Target sequence: MRISKQLKEKLRPDKIKSALCLELDISRSTLNRWLSKENDKIANLIVIDAINKITGLTQEEIFEKKQK

Starting antibody Fv: VH: QVKLVESGGGVVQPGRSLRLSCEASGFTSDNIIIHWVRQAPGKGLEWVAVISGAEDRTYYADSVKGRFTISRDNSKNTVFMQMDSLRAEDTAVYYCHRFRRFDDDPLDYWGQGTLVTVSS VL: DIQMTQSPSTLSASVGDRVTITCRASQSILIWVAWYQQKAGKAPKLLIYKASSLFSGVPSRFSGSGSETDFTLTISSLQPDDVATYYCQQVFSYPLTFGQGTKVEIK

Modelled complex:
């Protein structure tokens, strides 16, 4: 699954990325790797809940809709 | 060097309280996530509690919920576990554990453990 | 809560044998299992994380596999230094429950 443009925009501030890393206990390198490519780890309910808590985005807003 | 040191163990009677400390040194950031794991003599490992996140969120095993309280003093890089209403089944070596469960480079740091004995 | 059922409880094998320890989760935990080794009187040490990733410094004779509910730790050729108790732990959701342990002995 790929992240949405809306999530990318919400995560642009360095402070928000740092807050998410602290909540999930992951490195910035790991977060950047998750955000740059399709990744099953972001589809984890615990990760989705952390993103919702930090950004306010819903599960439907976190992921790119399939379009072609 | 990264190091975790537990303290505060001892011998107490049932119904009494103890406060364990886990001092973390050599870490470069505040609010690191620390788990407590215990092991009764001759028994297996039991996850007990965690303090995590910038908001100091806490989670507990059902066996200790309502009796144990985990907290943090960021100015001292120390995590505490207040253990109230102790029971014989709480007798164990208590470890603090630094582990990044979701990270691509997990950390695996354990303290030496501190023994808590609850007996009449 | 997610239960981890580990088997066998005790395993006795000869040096050089292939050893297999299994854990079953009571619900899917995807790949979020860790395996630990604990020698008597010592704190545990991480061997495997994310089901199959070898932790730094762990000998390559250790490997992990599985996903969803069924996980396996394998020692390809048992060595005397591998006498220990082994634990799986689900790290998917709190509480982060351990299996009951597998004691590995040399015949």
């Amino acid at each position: 699954m790929r992240i949405s443009k809306q999530l990318k925009e919400k995560l642009r501030p360095d402070k928000i990325k740092s807050a998410l890393c602290l909540e999930l206990d992951i490195s910035r390198s790991t977060l950047n790797r998750w955000l740059s490519k399709e990744n099953d780890k972001i589809a984890n309910l615990i990760v989705i809940d952390a993103i919702n808590k930090i950004t306010g985005l819903t599960q439907e807003e976190i992921f790119e809709k399939k379009q072609k | 060097q990264v190091k975790l040191v537990e303290s505060g163990g001892g011998v107490v009677q049932p119904g009494r309280s103890l406060r364990l400390s886990c001092e973390a040194s050599g870490f470069t950031s505040d609010n690191i996530i620390i788990h407590w794991v215990r092991q009764a003599p001759g028994k297996g490992l039991e996850w007990v509690a965690v303090i995590s996140g910038a908001e100091d969120r806490t989670y507990y095993a059902d066996s200790v919920k309502g009796r144990f309280t985990i907290s943090r003093d960021n100015s001292k890089n120390t995590v505490f576990m207040q253990m109230d209403s102790l029971r014989a089944e709480d007798t164990a070596v208590y470890y603090c554990h630094r582990f990044r469960r979701f990270d691509d480079d997990p950390l695996d740091y354990w303290g030496q453990g501190t023994l808590v004995t609850v007996s009449s | 809560d997610i239960q981890m059922t580990q088997s066998p409880s005790t395993l006795s094998a000869s040096v050089g044998d292939r050893v297999t320890i299994t854990c079953r989760a009571s619900q899917s935990i995807l790949i979020w299992v860790a395996w630990y080794q604990q020698k008597a009187g010592k704190a545990p040490k991480l061997l495997i994380y994310k089901a199959s990733s070898l932790f730094s410094g762990v000998p390559s004779r250790f490997s992990g596999s599985g996903s969803e509910t069924d996980f396996t730790l394998t020692i390809s050729s048992l060595q005397p230094d591998d006498v220990a108790t082994y634990y799986c732990q689900q790290v998917f959701s709190y509480p982060l429950t351990f299996g009951q342990g597998t004691k590995v002995e040399i015949k």

The target was a DNA-packaging protein from Riemerella, possibly just one domain of it. Residues are numbered sequentially along each chain, not by an antibody scheme. All structures and binding changes described here were computed, not measured.

At the start, the heavy chain covered the target's stretch from L22 to R33. Heavy-chain R57 paired with target E23, and I33, R98 and R100 gathered around target D25. In the heavy chain's third loop, F102 lay against target I46, while D103 and D104 reached target S27, T30 and R33. Light-chain W32 rested on target K41.

The first design made the heavy-chain change I33Q, replacing an isoleucine that leaned against target D25. The binder's predicted grip was greatly tightened, and this became the current lead. The glutamine stayed against D25 and added a hydrogen bond to the backbone of target E23, while heavy-chain S52 and R100 gained hydrogen bonds nearby. An amide probably suited this acidic edge better than a hydrocarbon, which could offer its oxygens no partner.

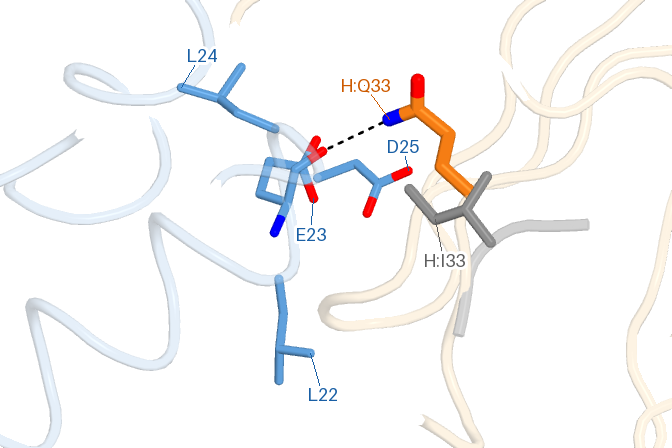
Heavy-chain I33Q beside target L22, E23, L24 and D25, with the old side chain gray, the new one orange and target residues blue. Here and below, any dashes link polar atoms that lie close in one sampled model; the text counts only contacts that most of the models share.

Light-chain L96 only grazed target I46. Carrying L96R, the binder was predicted to bind far less well than the current lead. The model could not place it reliably, so there were no new contacts to read. A charge beside the nonpolar I46, near where the two antibody chains meet, may have been costly to bury.

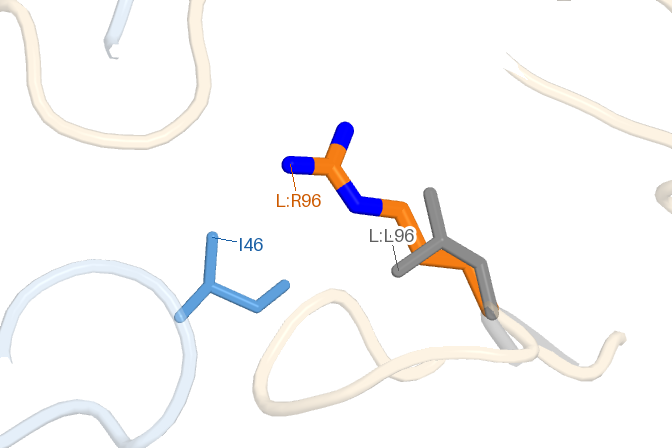
Light-chain L96R near target I46, with the variant overlaid on the earlier pose.

Next came heavy-chain R101S+F102R with light-chain F92W. R101 brushed target I46, F102 nestled among target L24, W34, N44, I46 and V47, and F92 made backbone hydrogen bonds with target L45 and I46. The modelled complex was much less stable. R102 retained only W34 and I46, W92 lost the backbone bond to L45, and heavy-chain R100 lost its bonds to target D25. A charge in the largely hydrophobic F102 pocket was a plausible cause, though the changes were not separated.

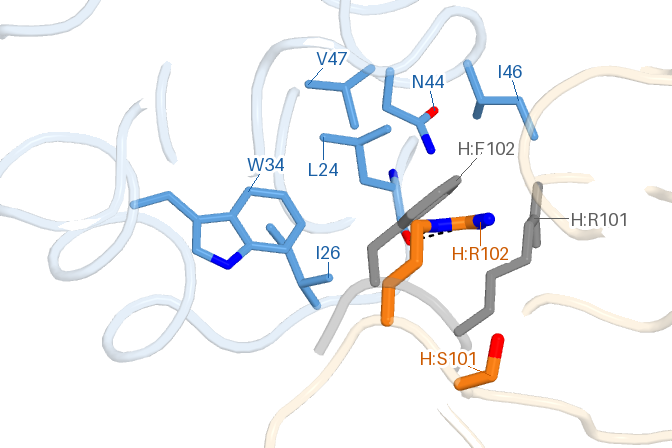
Heavy-chain R101S+F102R with target L24, I26, W34, N44, I46 and V47.

Another design combined heavy-chain I32K+F99W with light-chain F92N. Neither heavy-chain residue had a steady target contact, whereas F92 lay along target N44 and L45. Predicted binding improved, and all three changes joined the current lead. N92 kept the backbone pairing with L45 and I46 and added a hydrogen bond to the L45 backbone. K32 and W99 just reached target D25, to which heavy-chain Q33 gained a backbone bond. A small amide may have suited the exposed target backbone, but the credit belonged to the combination.

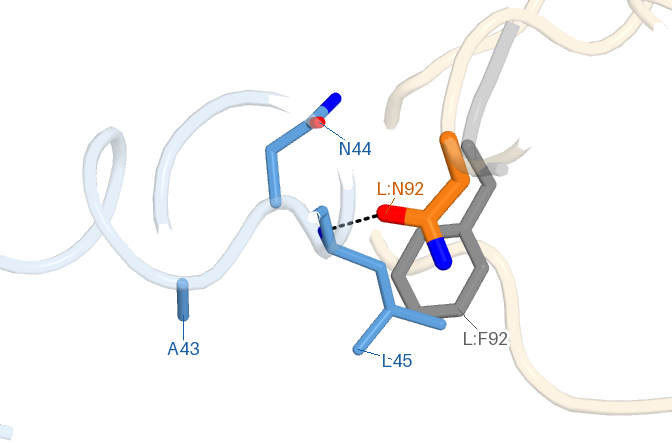
Light-chain F92N beside target A43, N44 and L45.

Heavy-chain R101S+F102Y was then paired with light-chain L30R. R101 still skimmed target I46, F102 filled its pocket, and L30 touched target A43. The predicted grip was loosened. Y102 kept the pocket contacts and hydrogen-bonded to the backbone of target L24, and R30 reached target M1. However, heavy-chain Q33 and D104 lost hydrogen bonds to target E23 and T30, respectively. Making room for the tyrosine hydroxyl may have shifted the fit, although either companion change could have contributed.

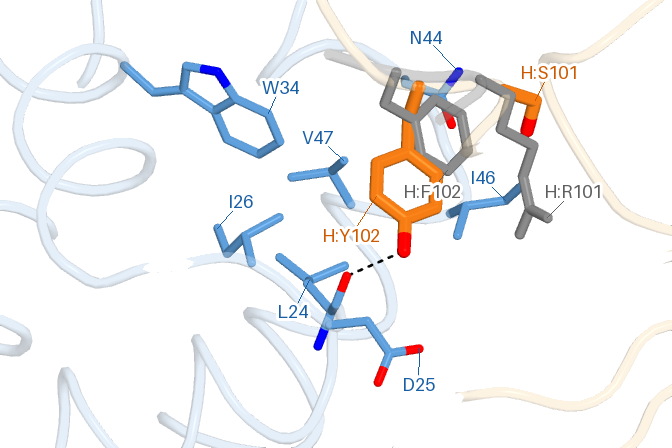
Heavy-chain R101S+F102Y with target L24, I26, W34, N44 and I46, the old binder overlaid on the new pose.

Heavy-chain F102I altered only the ring that sat among target L24, W34, N44 and I46. Relative to the current lead, predicted binding was severely impaired. No dependable binding arrangement emerged. Since isoleucine is also hydrophobic, the pocket seemed to require shape as well: a shorter, branched side chain probably could not span it as the flat ring did.

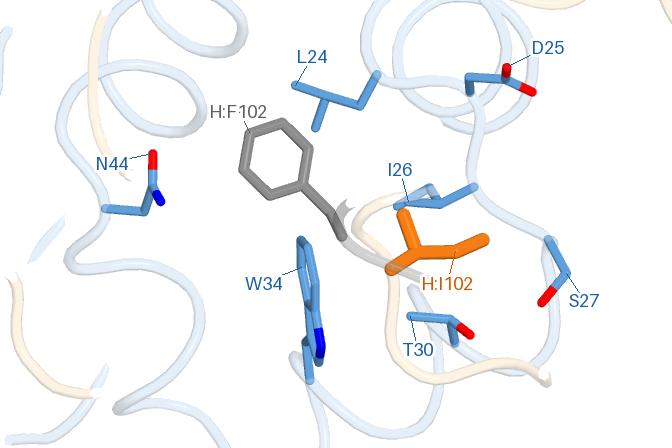
Heavy-chain F102I near target L24, I26, T30, W34 and N44, with the variant overlaid on the earlier pose.

Heavy-chain N31 sat at the rim, in glancing contact with target L22. Following N31F, the complex was computed to be less stable. The phenylalanine found no lasting partner, and hydrogen bonds from heavy-chain Q33, S52 and D104 to the target disappeared. The ring apparently buried nothing useful and may have disturbed its loop.

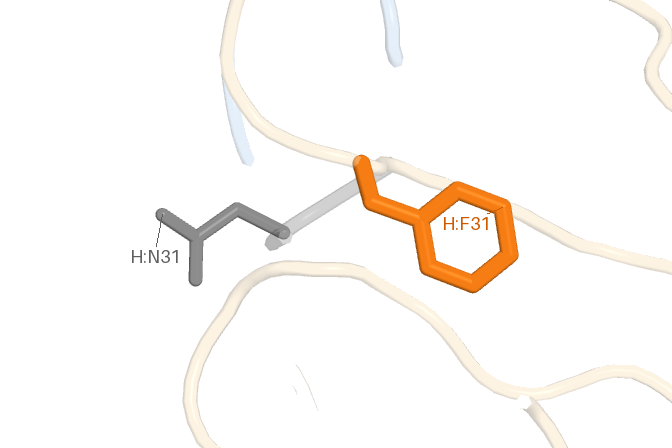
Heavy-chain N31F, with the old binder overlaid on the new pose and no target residue close enough to draw.

Heavy-chain R100H was tried with light-chain V91L+Y94V. R100 formed a salt bridge with target D25, the backbone of V91 bonded to target N44, and Y94 covered target I46. If these changes were made, binding would probably be badly compromised. The binder's position became uncertain. Histidine is shorter than arginine and mostly uncharged, and valine offers less surface than tyrosine, so both chains may have lost support.

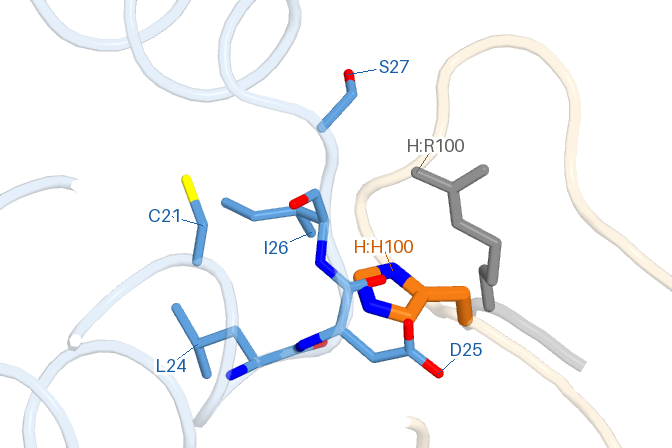
Heavy-chain R100H near target L24, D25, I26 and S27, with the variant overlaid on the earlier pose.

Heavy-chain R100Y+D104N came with light-chain Y94F. R100 and Y94 met target D25 and I46 as before, while D104 hydrogen-bonded to target T30 and paired with target R33. The predicted hold was greatly weakened. Again the model settled on no trustworthy complex. Neutralizing both heavy-chain charges was a likelier explanation than removing the tyrosine hydroxyl, though this design could not distinguish them.

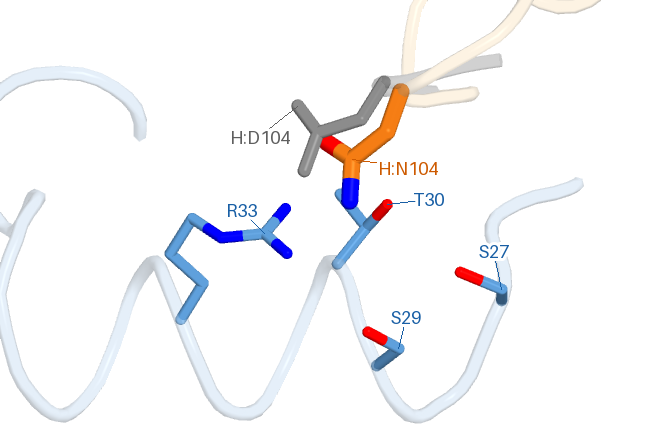
Heavy-chain D104N near target S27, S29, T30 and R33, with the variant overlaid on the earlier pose.

The following design carried heavy-chain R98N+D104Q and light-chain S93V. R98 and D104 made salt bridges with target D25 and R33, respectively, and S93 lay against target L45. Computed binding fell far below that of the current lead. With no credible placement, the cause could only be inferred: amides can form hydrogen bonds, but they cannot replace the attraction between opposite charges.

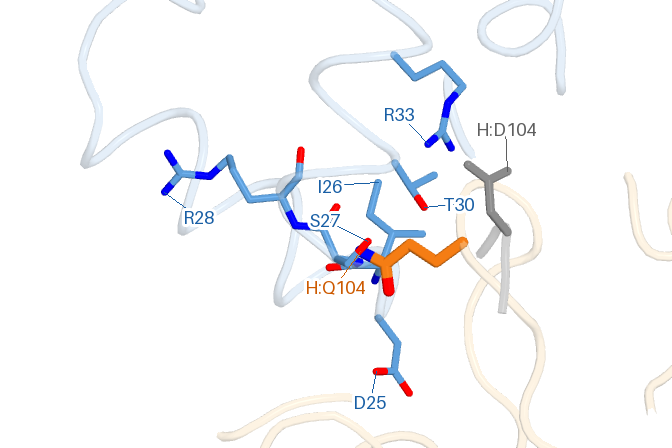
Heavy-chain D104Q near target S27, R28, T30 and R33, with the variant overlaid on the earlier pose.

Heavy-chain R100F changed only the arginine paired with target D25. The resulting complex was predicted to be far less stable. The ring still touched D25 but could not balance its charge, and heavy-chain D104 lost some of its hold on target T30. A new hydrogen bond from heavy-chain Y59 to target K53 did not compensate. Together with the histidine and tyrosine designs, this suggested that position 100 needed a long, positive side chain.

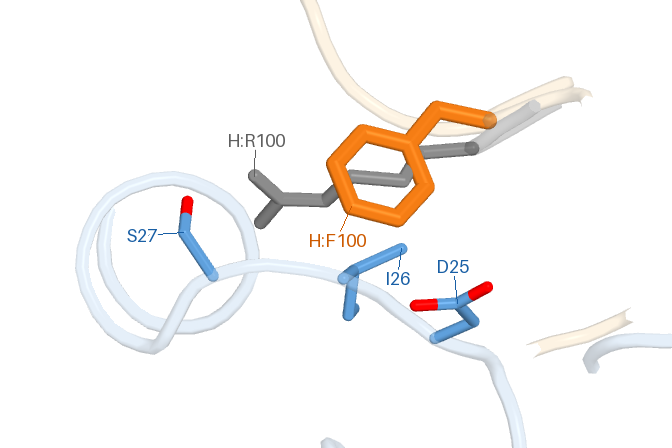
Heavy-chain R100F beside target D25, I26 and S27.

Heavy-chain D104Y was combined with light-chain W32S+V91M. D104 engaged target T30 and R33, W32 lay across target K41 and N44, and V91 bonded to N44 through its backbone. Binding was expected to suffer heavily. Y104 touched R33 and hydrogen-bonded to target N39, S32 bonded to N44, and M91 preserved the backbone bond. The new polar contacts probably could not repay the loss of a salt bridge and the broad tryptophan surface.

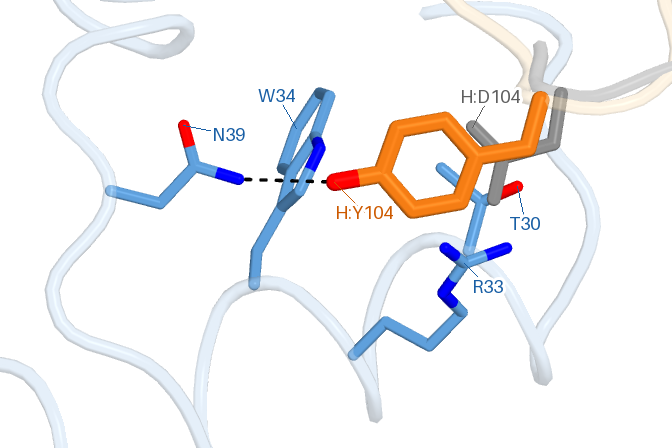
Heavy-chain D104Y with target T30, R33, W34 and N39.

Heavy-chain S29I+R101P was joined by light-chain L30I. S29 had no steady target contact, R101 lightly touched target I46, and L30 rested on target A43. The predicted grip was tightened, and this design took over as the current lead. I30 kept the A43 contact, while neither I29 nor P101 consistently met the target. The contacts did not explain the gain. Proline may have stiffened the loop bearing F102, but it was never tested alone.

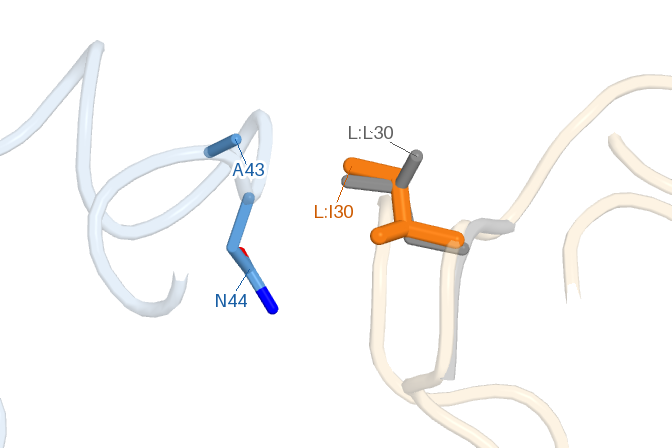
Light-chain L30I beside target A43 and N44.

Heavy-chain R57W was then tried with light-chain I30T+W32K. R57 paired with target E23 and lay beside target K53, I30 touched target A43, and W32 covered target K41 and N44. Against the current lead, predicted binding was sharply impaired. The model gave no reliable arrangement. Removing the E23 salt bridge could have hurt, as could replacing a broad ring with a positive charge next to K41.

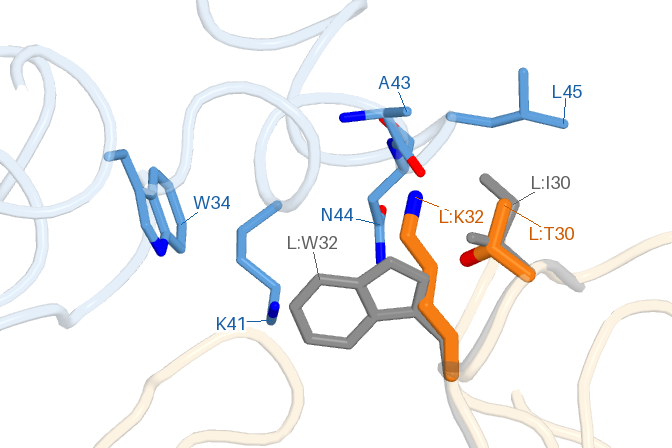
Light-chain I30T+W32K near target W34, K41, A43, N44 and L45, with the variant overlaid on the earlier pose.

Light-chain L96W enlarged the leucine at the fringe of target I46. The modelled complex was about equally stable, and the current lead was retained. Tryptophan made fuller contact with I46, while the heavy chain gained a hydrogen bond to the backbone of target L24 and lost one to that of E23. Given the arginine result, this position appeared to tolerate nonpolar bulk much better than positive charge.

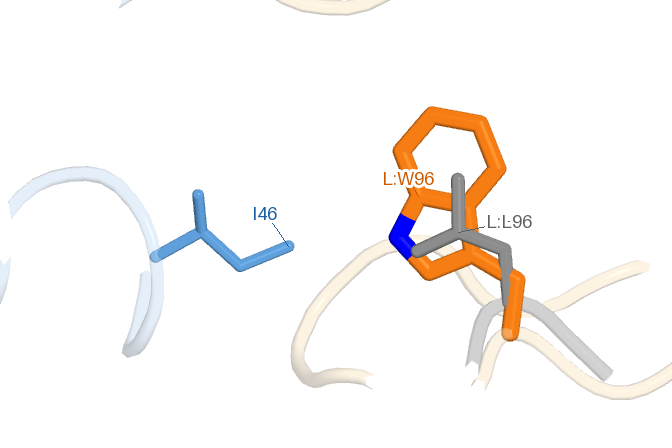
Light-chain L96W beside target I46.

Heavy-chain R57D+D104R reversed two charges and was accompanied by light-chain Y94N. R57 had paired with target E23, D104 with target R33, and Y94 had covered target I46. With these changes, binding would probably be compromised. D57 gained a salt bridge to target K53 but faced the negative E23, R104 faced the positive R33, and N94 still touched I46. Repulsion at both former pairings probably outweighed the new attraction.

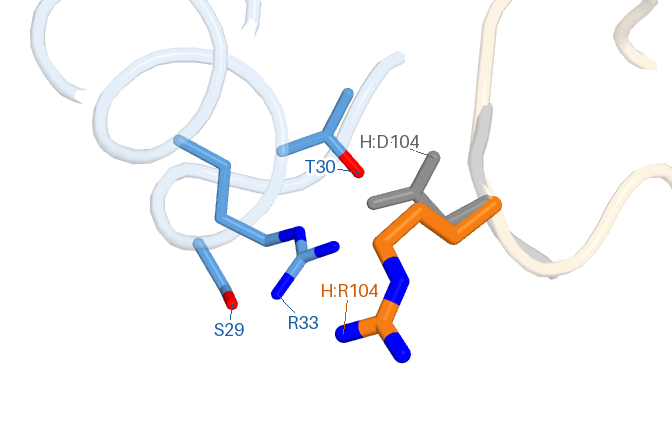
Heavy-chain D104R with target S29, T30 and R33.

The best design overall carried heavy-chain S29I+I32K+I33Q+F99W+R101P and light-chain L30I+F92N. Its interface was modelled with confidence, and it was predicted to bind far better than the starting antibody.

Final sequence: VH: QVKLVESGGGVVQPGRSLRLSCEASGFTIDNKQIHWVRQAPGKGLEWVAVISGAEDRTYYADSVKGRFTISRDNSKNTVFMQMDSLRAEDTAVYYCHRWRPFDDDPLDYWGQGTLVTVSS VL: DIQMTQSPSTLSASVGDRVTITCRASQSIIIWVAWYQQKAGKAPKLLIYKASSLFSGVPSRFSGSGSETDFTLTISSLQPDDVATYYCQQVNSYPLTFGQGTKVEIK

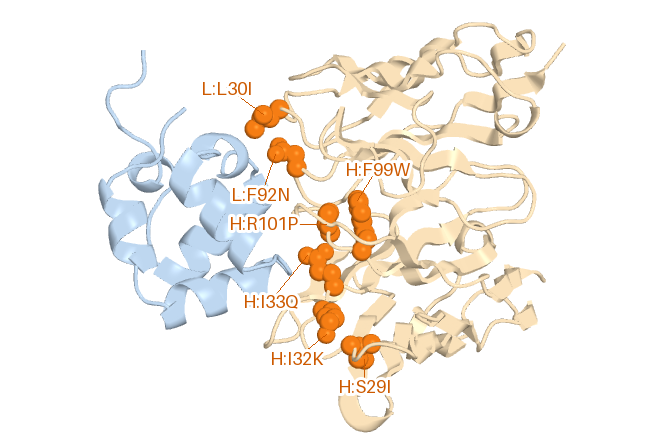
The final complex, with the target pale blue, the binder pale orange and the side chains that differ from the start as orange spheres.

For this target, the predictions favored a hydrophobic center surrounded by matched polar groups. Heavy-chain position 102 did best with phenylalanine among target L24, W34, N44 and I46. Around target D25, they favored glutamine at heavy-chain 33 and arginines at 98 and 100, even though R100 touched D25 without a salt bridge in the final model. Heavy-chain R57 suited target E23, and D103 and D104 suited the S27, T30 and R33 patch. On the light chain, the preferred design kept W32 over target K41 and N44, N92 along the L45 and I46 backbone, and Y94 against I46.

The evidence was firmest for heavy-chain 33, 100 and 102 and light-chain 96, where changes were made singly. The other preferences rested on combined changes or contacts alone. The predictions argued against removing or reversing the paired charges, replacing the central phenylalanine, putting arginine at light-chain 96, or adding a ring at heavy-chain 31, where it found nothing to hold.